The target was large ribosomal subunit protein uL23 from Spirochaetia, possibly a single domain of it. The binding site combined a helix end, a short strand and loops near both termini, with hydrophobic side chains flanked by acidic ones.

Target sequence: MDYNDVIIRPVLSEKSTELSESAKYVFRVSLKANKHMIKKAVKEIFNVTAERVNVLIVRGKQKRVRHQYGITPAWKKAIVTLKEGEKIDLFENQ

The starting binder was a 113-residue nanobody (VHH): QVQLQESGGGLVQPGGSLRLSCAASGTGASLRYAGWYRQAPGKERELVASINSKGQTYYAESVEGRFTISRDNVKNTLYLQMNSLKPEDTAMYYCRDYISGSWGQGTQVTVSS

Residues were numbered sequentially along each chain, not by an antibody scheme. The site centred on target Ile45, Phe46 and Leu90, with Asp5, Glu44 and Asp89 around them. All structures and effects of substitutions were inferred from a computational model, and none was measured.

## Candidate 1: Tyr58Phe

Binder Tyr58, in CDR2, packed against target Glu44 and hydrogen-bonded to it. For Tyr58Phe, the model expected binding to hold. Phenylalanine kept the packing without the hydrogen bond, and binder Asn52 gained contact with target Phe46. The hydroxyl appeared dispensable, but the substitution was not carried forward.

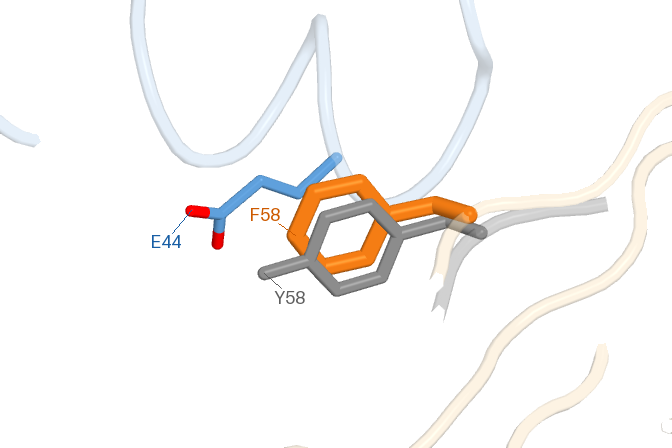
Tyr58Phe beside target Glu44, with the old side chain in gray, the new one in orange and the target in blue. Here and below, any dashes link polar atoms that lie close in one sampled model; the text goes by what most predictions agree on, which may be fewer bonds.

## Candidate 2: Ser53Asp

Binder Ser53, in CDR2, only grazed target Asp89. Predicted affinity after Ser53Asp stood level with that of the running best. The aspartate lay near the like charge of Asp89, perhaps exposed enough for water to screen the repulsion. Serine was retained.

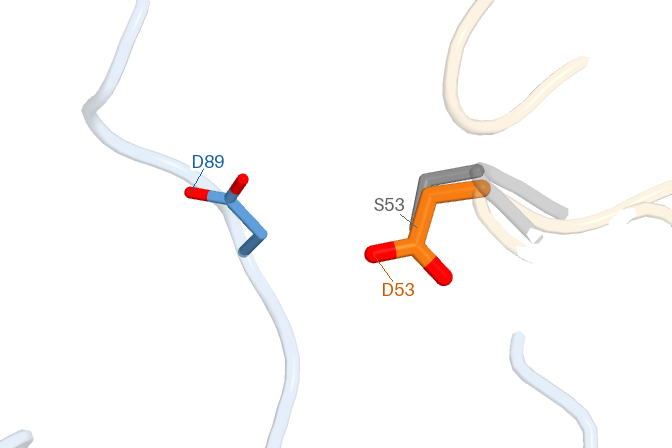
Ser53Asp near target Asp89.

## Candidate 3: Arg96Lys

Binder Arg96, in CDR3, hydrogen-bonded to the backbone of target Ile7 and Ile8. Modelled binding strength for Arg96Lys was higher than for the running best. Lysine kept those bonds and added a salt bridge to target Asp5, against which binder Trp103 now packed. Its compact charged tip probably suited the space between backbone and carboxylate better than arginine's broad one. This became the running best.

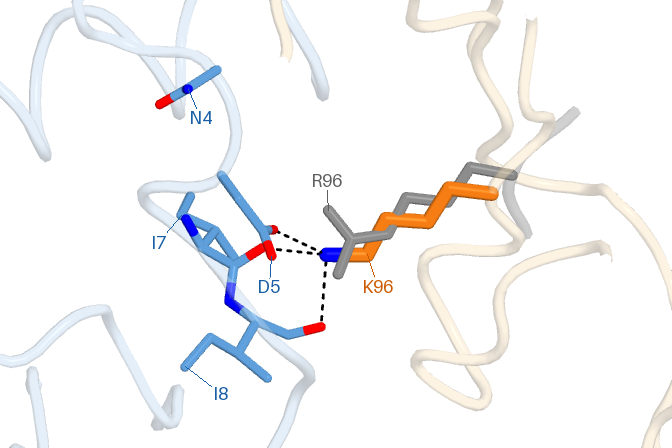
Arg96Lys with target Asn4, Asp5, Ile7 and Ile8.

## Candidate 4: Asn52Tyr

In the running best, CDR2 residue Asn52 lay in light contact with target Ile45, Phe46 and Asn47. The computed affinity conferred by Asn52Tyr trailed far behind, and the variant was discarded. No reliable binding pose emerged, possibly because the ring had no room against the helix end.

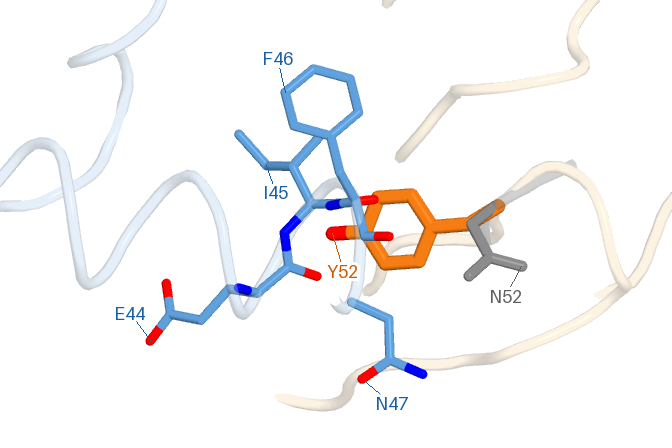
Asn52Tyr laid onto the earlier pose, with target Glu44 to Asn47.

## Candidate 5: Gln56Leu

Binder Gln56, in CDR2, hydrogen-bonded to target Asn47 and packed against it. Gln56Leu yielded a binder predicted to grip the target less firmly than the running best. Leucine scarcely reached Asn47 and could not hydrogen-bond to its amide, which likely explained the decline. Glutamine stayed.

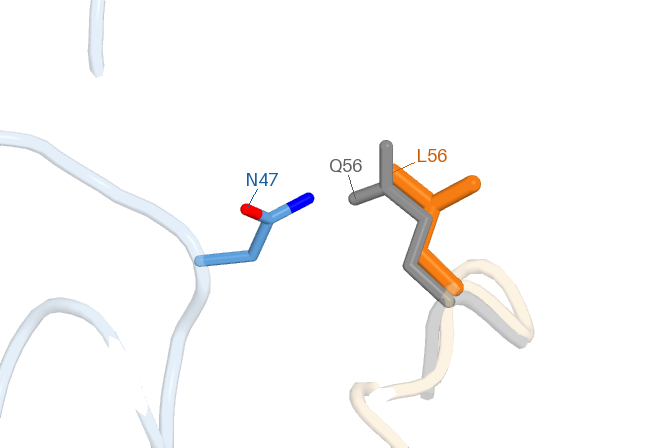
Gln56Leu beside target Asn47.

## Candidate 6: Tyr98Ile

Binder Tyr98, in CDR3, rested on target Ile45. For Tyr98Ile, the model expected binding to rise. Isoleucine contacted both Ile45 and Phe46, suggesting that a branched aliphatic side chain fitted this hydrophobic patch better than a flat ring. Binder Lys96 gained packing on target Asp5, and the binder's own Glu44 on target Asp2, while binder Gln56 lost its packing on Asn47. Ile98 joined Lys96 in the running best.

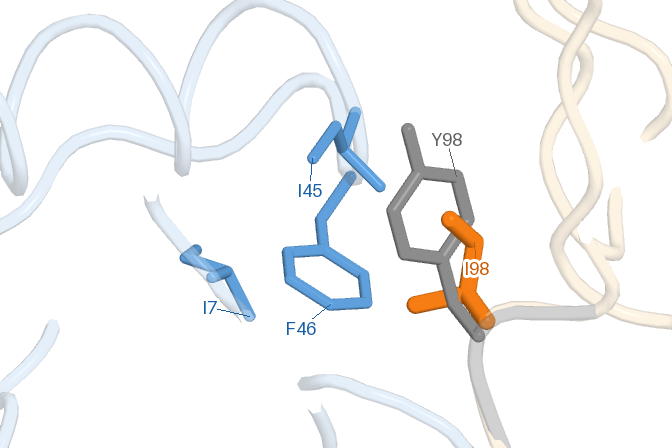
Tyr98Ile with target Ile7, Ile45 and Phe46.

## Candidate 7: Gln56Ser and Lys96Leu

Binder Gln56 hydrogen-bonded to target Asn47, while Lys96 engaged target Asp5 and the backbone of Ile7 and Ile8. Predicted affinity after Gln56Ser and Lys96Leu stood far below that of the running best, and both were dropped. The model could not place the binder with confidence. Leucine could not replace lysine's polar bonds, and serine may have been too short, but their effects could not be separated.

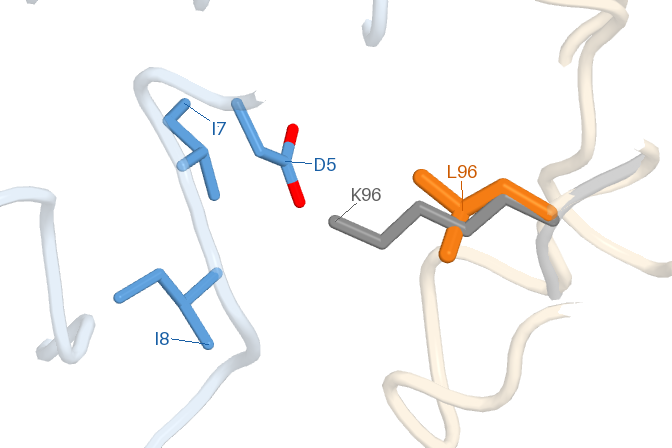
Lys96Leu laid onto the earlier pose, with target Asp5, Ile7 and Ile8.

## Candidate 8: Tyr58Leu

Binder Tyr58 still packed against and hydrogen-bonded to target Glu44. Modelled binding strength for Tyr58Leu was much lower than for the running best. Leucine contacted target Asn47 instead. Binder Ser50 lost its bond to the Glu44 backbone and binder Tyr33 its contacts with target Ile88 and Asp89, although the framework gained contacts with target Asp2 and Asn4. Since phenylalanine had been tolerated, the ring probably helped seat the binder. The variant was rejected.

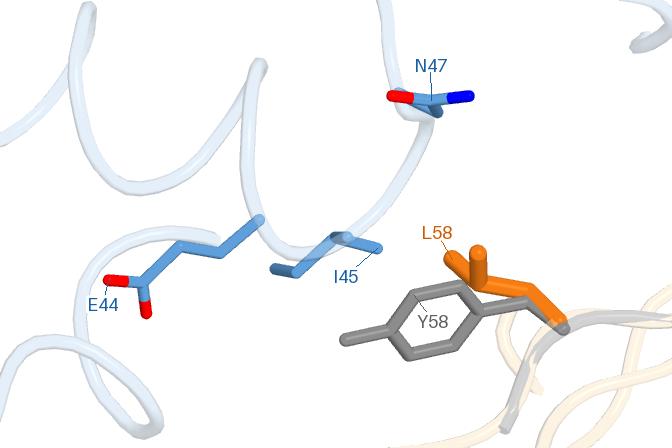
Tyr58Leu with target Glu44, Ile45 and Asn47, the old binder laid onto the new pose.

## Candidate 9: Arg32Tyr

Binder Arg32, in CDR1, hydrogen-bonded to the backbone of target Asp89 and Leu90. The computed affinity conferred by Arg32Tyr fell far short of the running best's, with no dependable pose. A rigid ring may have fitted this loop poorly while also giving up arginine's bonds. Arginine was kept.

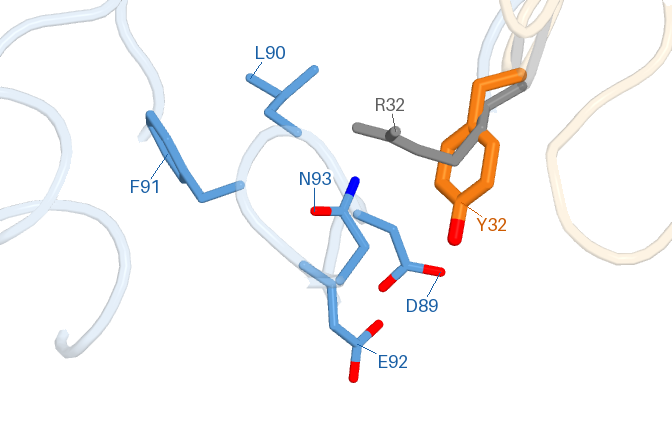
Arg32Tyr laid onto the earlier pose, with target Asp89 to Asn93.

## Candidate 10: Gln56Asn

Binder Gln56 formed a hydrogen bond with target Asn47. Gln56Asn yielded a binder expected to grip far less firmly than the running best, and its placement was uncertain. Asparagine kept the amide but was shorter by a methylene group, so reach may have mattered as well as polarity. It was not adopted.

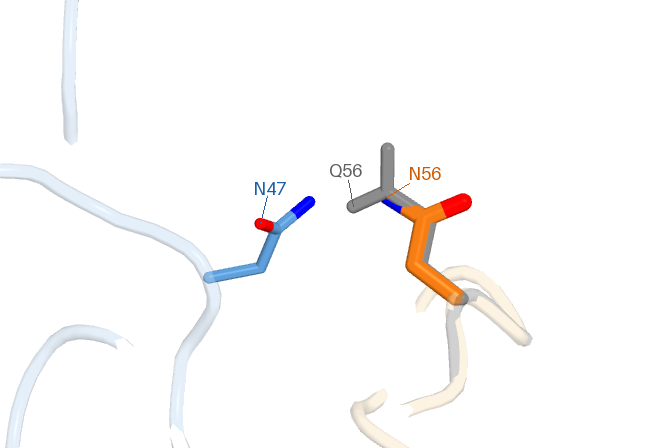
Gln56Asn laid onto the earlier pose, beside target Asn47.

## Candidate 11: Tyr33His and Tyr58Phe

Binder Tyr33, in CDR1, packed on target Phe46, Ile88 and Asp89 and hydrogen-bonded to the Asp89 backbone; Tyr58 packed on and bonded to target Glu44. For Tyr33His with Tyr58Phe, the model expected binding to rise. His33 kept the Phe46 packing and the backbone bond, and Phe58 kept the Glu44 packing. Binder Asn52 and Gln56 gained packing on target Phe46 and Asn47, respectively, so the smaller rings may have let CDR2 settle closer. Tyr58Phe had been neutral in an earlier background, but Tyr33His was never tested alone, leaving the credit unresolved. Both entered the running best.

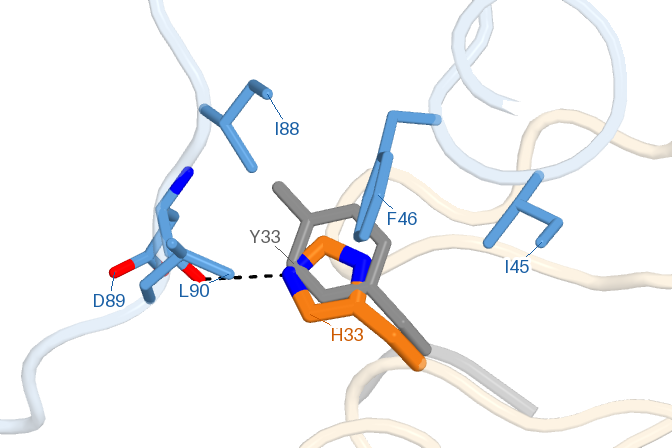
Tyr33His with target Ile45, Phe46, Ile88, Asp89 and Leu90.

## Candidate 12: Ser50Gly

Binder Ser50, in CDR2, hydrogen-bonded to the backbone of target Glu44. Predicted affinity after Ser50Gly stood far below that of the running best, and no convincing complex was found. Glycine removed the bonding hydroxyl and may also have loosened the binder's backbone. Serine remained.

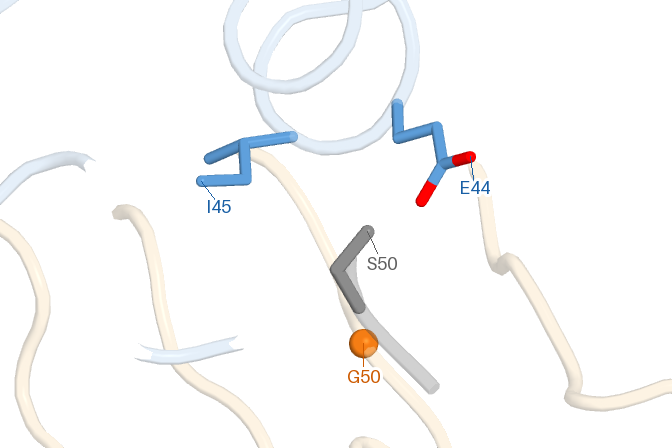
Ser50Gly near target Glu44 and Ile45.

## Candidate 13: Leu31Phe and Arg32Leu

In CDR1, Leu31 made no persistent target contact, while Arg32 now formed a salt bridge with target Asp89 and bonded to the Leu90 backbone. Modelled binding strength with Leu31Phe and Arg32Leu was about level with the running best. Phe31 likewise stayed clear of the target. Leu32 packed on target Leu90, Phe91 and Glu92, and binder Ser53 gained a hydrogen bond to Asp89, plausibly offsetting the lost polar contacts. Neither substitution was carried forward.

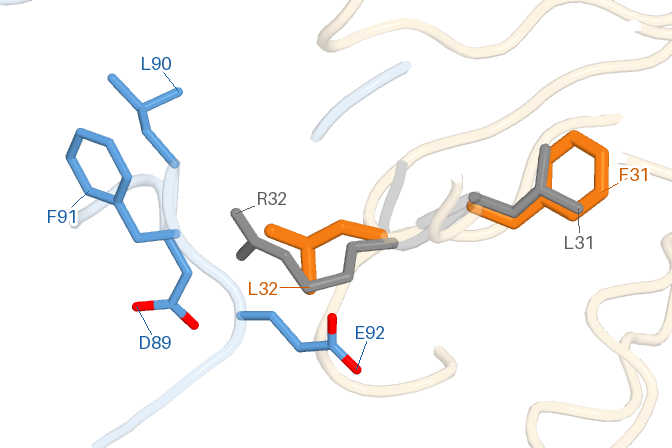
Leu31Phe and Arg32Leu with target Asp89 to Glu92.

## Candidate 14: His33Met

Binder His33 packed on target Phe46 and hydrogen-bonded to the Asp89 backbone. The computed affinity conferred by His33Met lagged far behind that of the running best. The pose shifted, methionine made no lasting contact, and the packing of binder Asn52 on target Phe46 and binder Glu44 on target Asp2 disappeared. The position seemed to need a ring able to hydrogen-bond, as both tyrosine and histidine were. Histidine was retained.

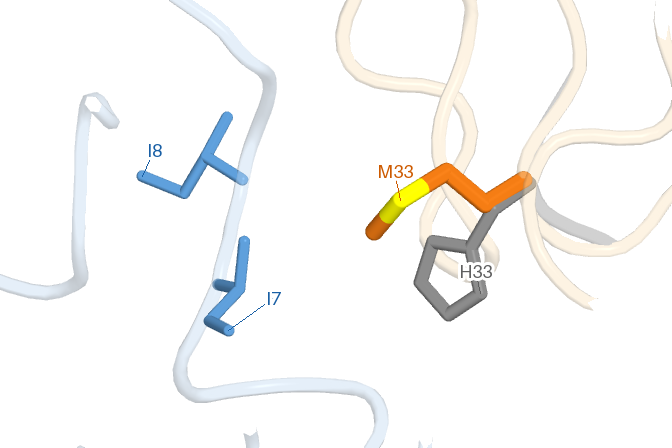
His33Met with target Ile7 and Ile8, the old binder laid onto the new pose.

## Candidate 15: Arg32Tyr and Asn52Tyr

Binder Arg32 engaged target Asp89 and Leu90, while Asn52 packed on target Phe46 and bonded to its backbone. Arg32Tyr with Asn52Tyr yielded a binder predicted to grip much less firmly than the running best, without a trustworthy pose. Each tyrosine had caused a large predicted loss alone, so either could have sufficed here. Both were discarded.

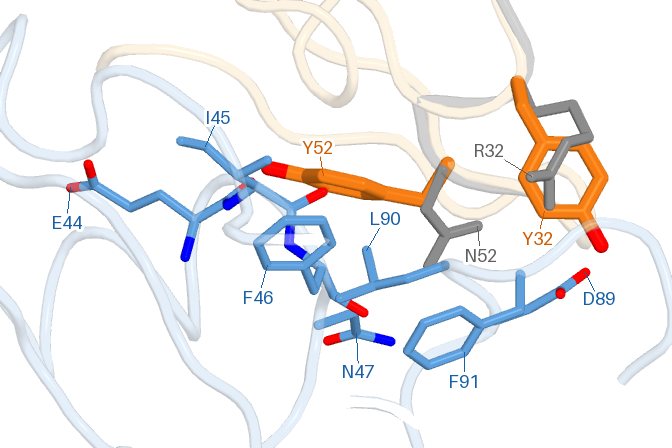
Arg32Tyr and Asn52Tyr laid onto the earlier pose, with target Glu44 to Asn47 and Asp89 to Phe91.

## Candidate 16: Ile98Leu

Binder Ile98 packed on target Ile45 and Phe46. For Ile98Leu, the model expected binding to fall. Leucine, like the original tyrosine, packed only on Ile45, and binder Glu44 lost contact with target Asp2. Because leucine and isoleucine are isomers, the position of the branch probably determined the fit against Phe46. Isoleucine stayed.

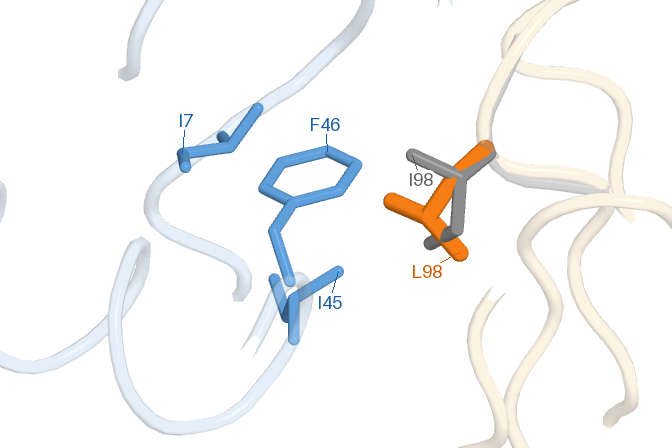
Ile98Leu with target Ile7, Ile45 and Phe46.

## Candidate 17: Ile99Glu

Binder Ile99, in CDR3, brushed target Arg9, Pro10, Leu12 and Leu90. Predicted affinity after Ile99Glu stood far below that of the running best, and the binding mode was unresolved. Despite the nearby arginine, these surroundings were largely nonpolar and may have penalised a carboxylate. The substitution was rejected.

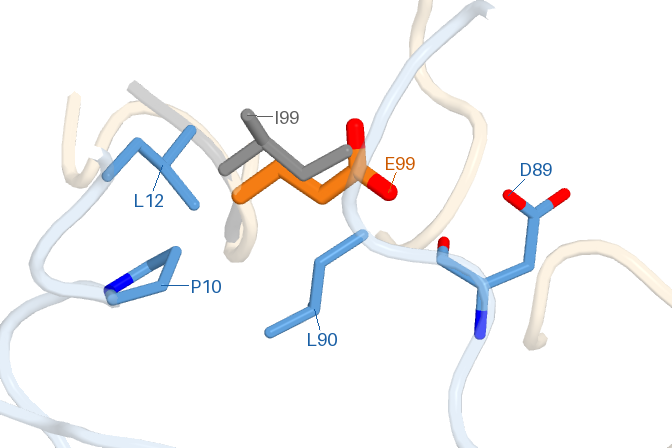
Ile99Glu laid onto the earlier pose, with target Pro10, Leu12, Asp89 and Leu90.

## Candidate 18: Asn52Met

Binder Asn52 packed on target Phe46 and hydrogen-bonded to its backbone. Modelled binding strength for Asn52Met was far lower than for the running best, with no well-supported pose. Methionine, like tyrosine, was larger and lacked the amide, suggesting that a compact polar residue suited this spot. Asparagine was kept.

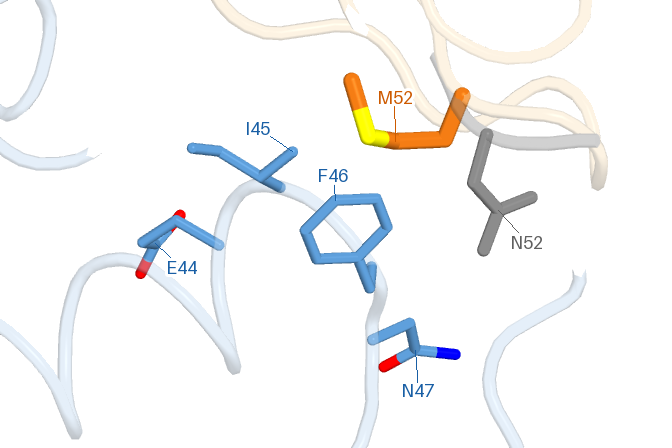
Asn52Met with target Glu44 to Asn47.

## Candidate 19: Gly101Glu

Binder Gly101, in CDR3, lay at the edge of contact with target Ile8 and Arg9. The computed affinity conferred by Gly101Glu trailed that of the running best by a wide margin, and the model settled on no pose. The sparse contacts did not explain this, although glutamate may have crowded the target or disturbed the loop. It was not carried forward.

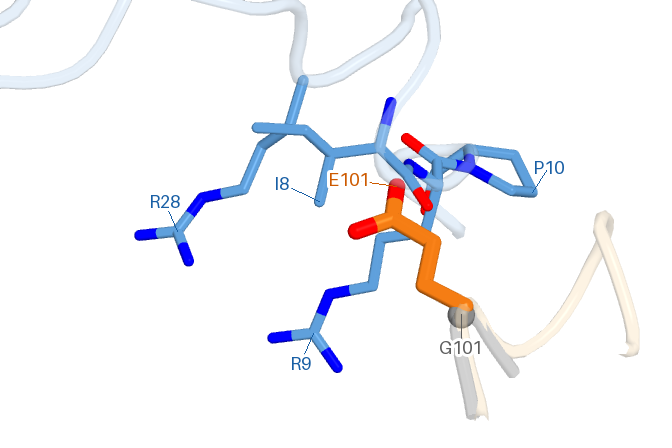
Gly101Glu laid onto the earlier pose, with target Ile8, Arg9, Pro10 and Arg28.

## Overall best design

Candidate 11, carrying Tyr33His, Tyr58Phe, Arg96Lys and Tyr98Ile, was the best overall. It had a confidently modelled interface and was predicted to bind far better than the starting design.

Final sequence: QVQLQESGGGLVQPGGSLRLSCAASGTGASLRHAGWYRQAPGKERELVASINSKGQTFYAESVEGRFTISRDNVKNTLYLQMNSLKPEDTAMYYCKDIISGSWGQGTQVTVSS

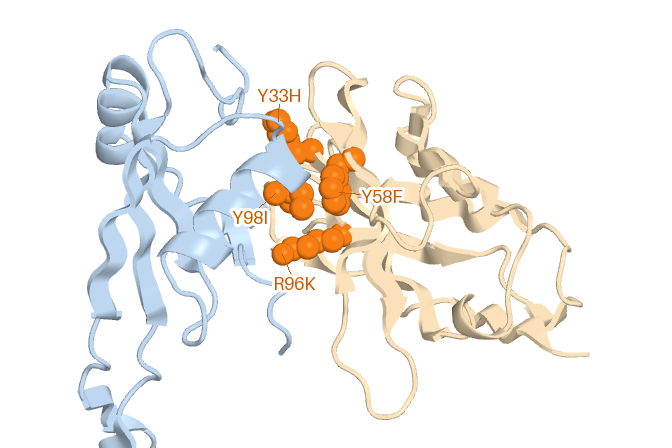
The final complex, with the target in pale blue, the binder in pale orange and the substituted side chains as orange spheres.

## What the predictions favored

At the hydrophobic centre, the predictions favored isoleucine at binder position 98, spanning target Ile45 and Phe46, and a hydrogen-bonding ring at 33, between Phe46 and the Asp89 backbone. At 96 they favored lysine, which linked target Asp5 with the backbone of Ile7 and Ile8. Along the target's helix end, they favored serine at 50, asparagine at 52, glutamine at 56 and an aromatic ring at 58. Position 32 accepted arginine against target Asp89, or leucine packing on the same loop when accompanied by Phe31.

The predictions disfavored tyrosine at 32, methionine at 33, glycine at 50, larger side chains at 52, asparagine or leucine at 56, leucine at 58 or 98, and glutamate at 99 or 101. Even close chemical relatives differed in predicted binding, so side-chain shape and reach appeared to matter as much as chemical class.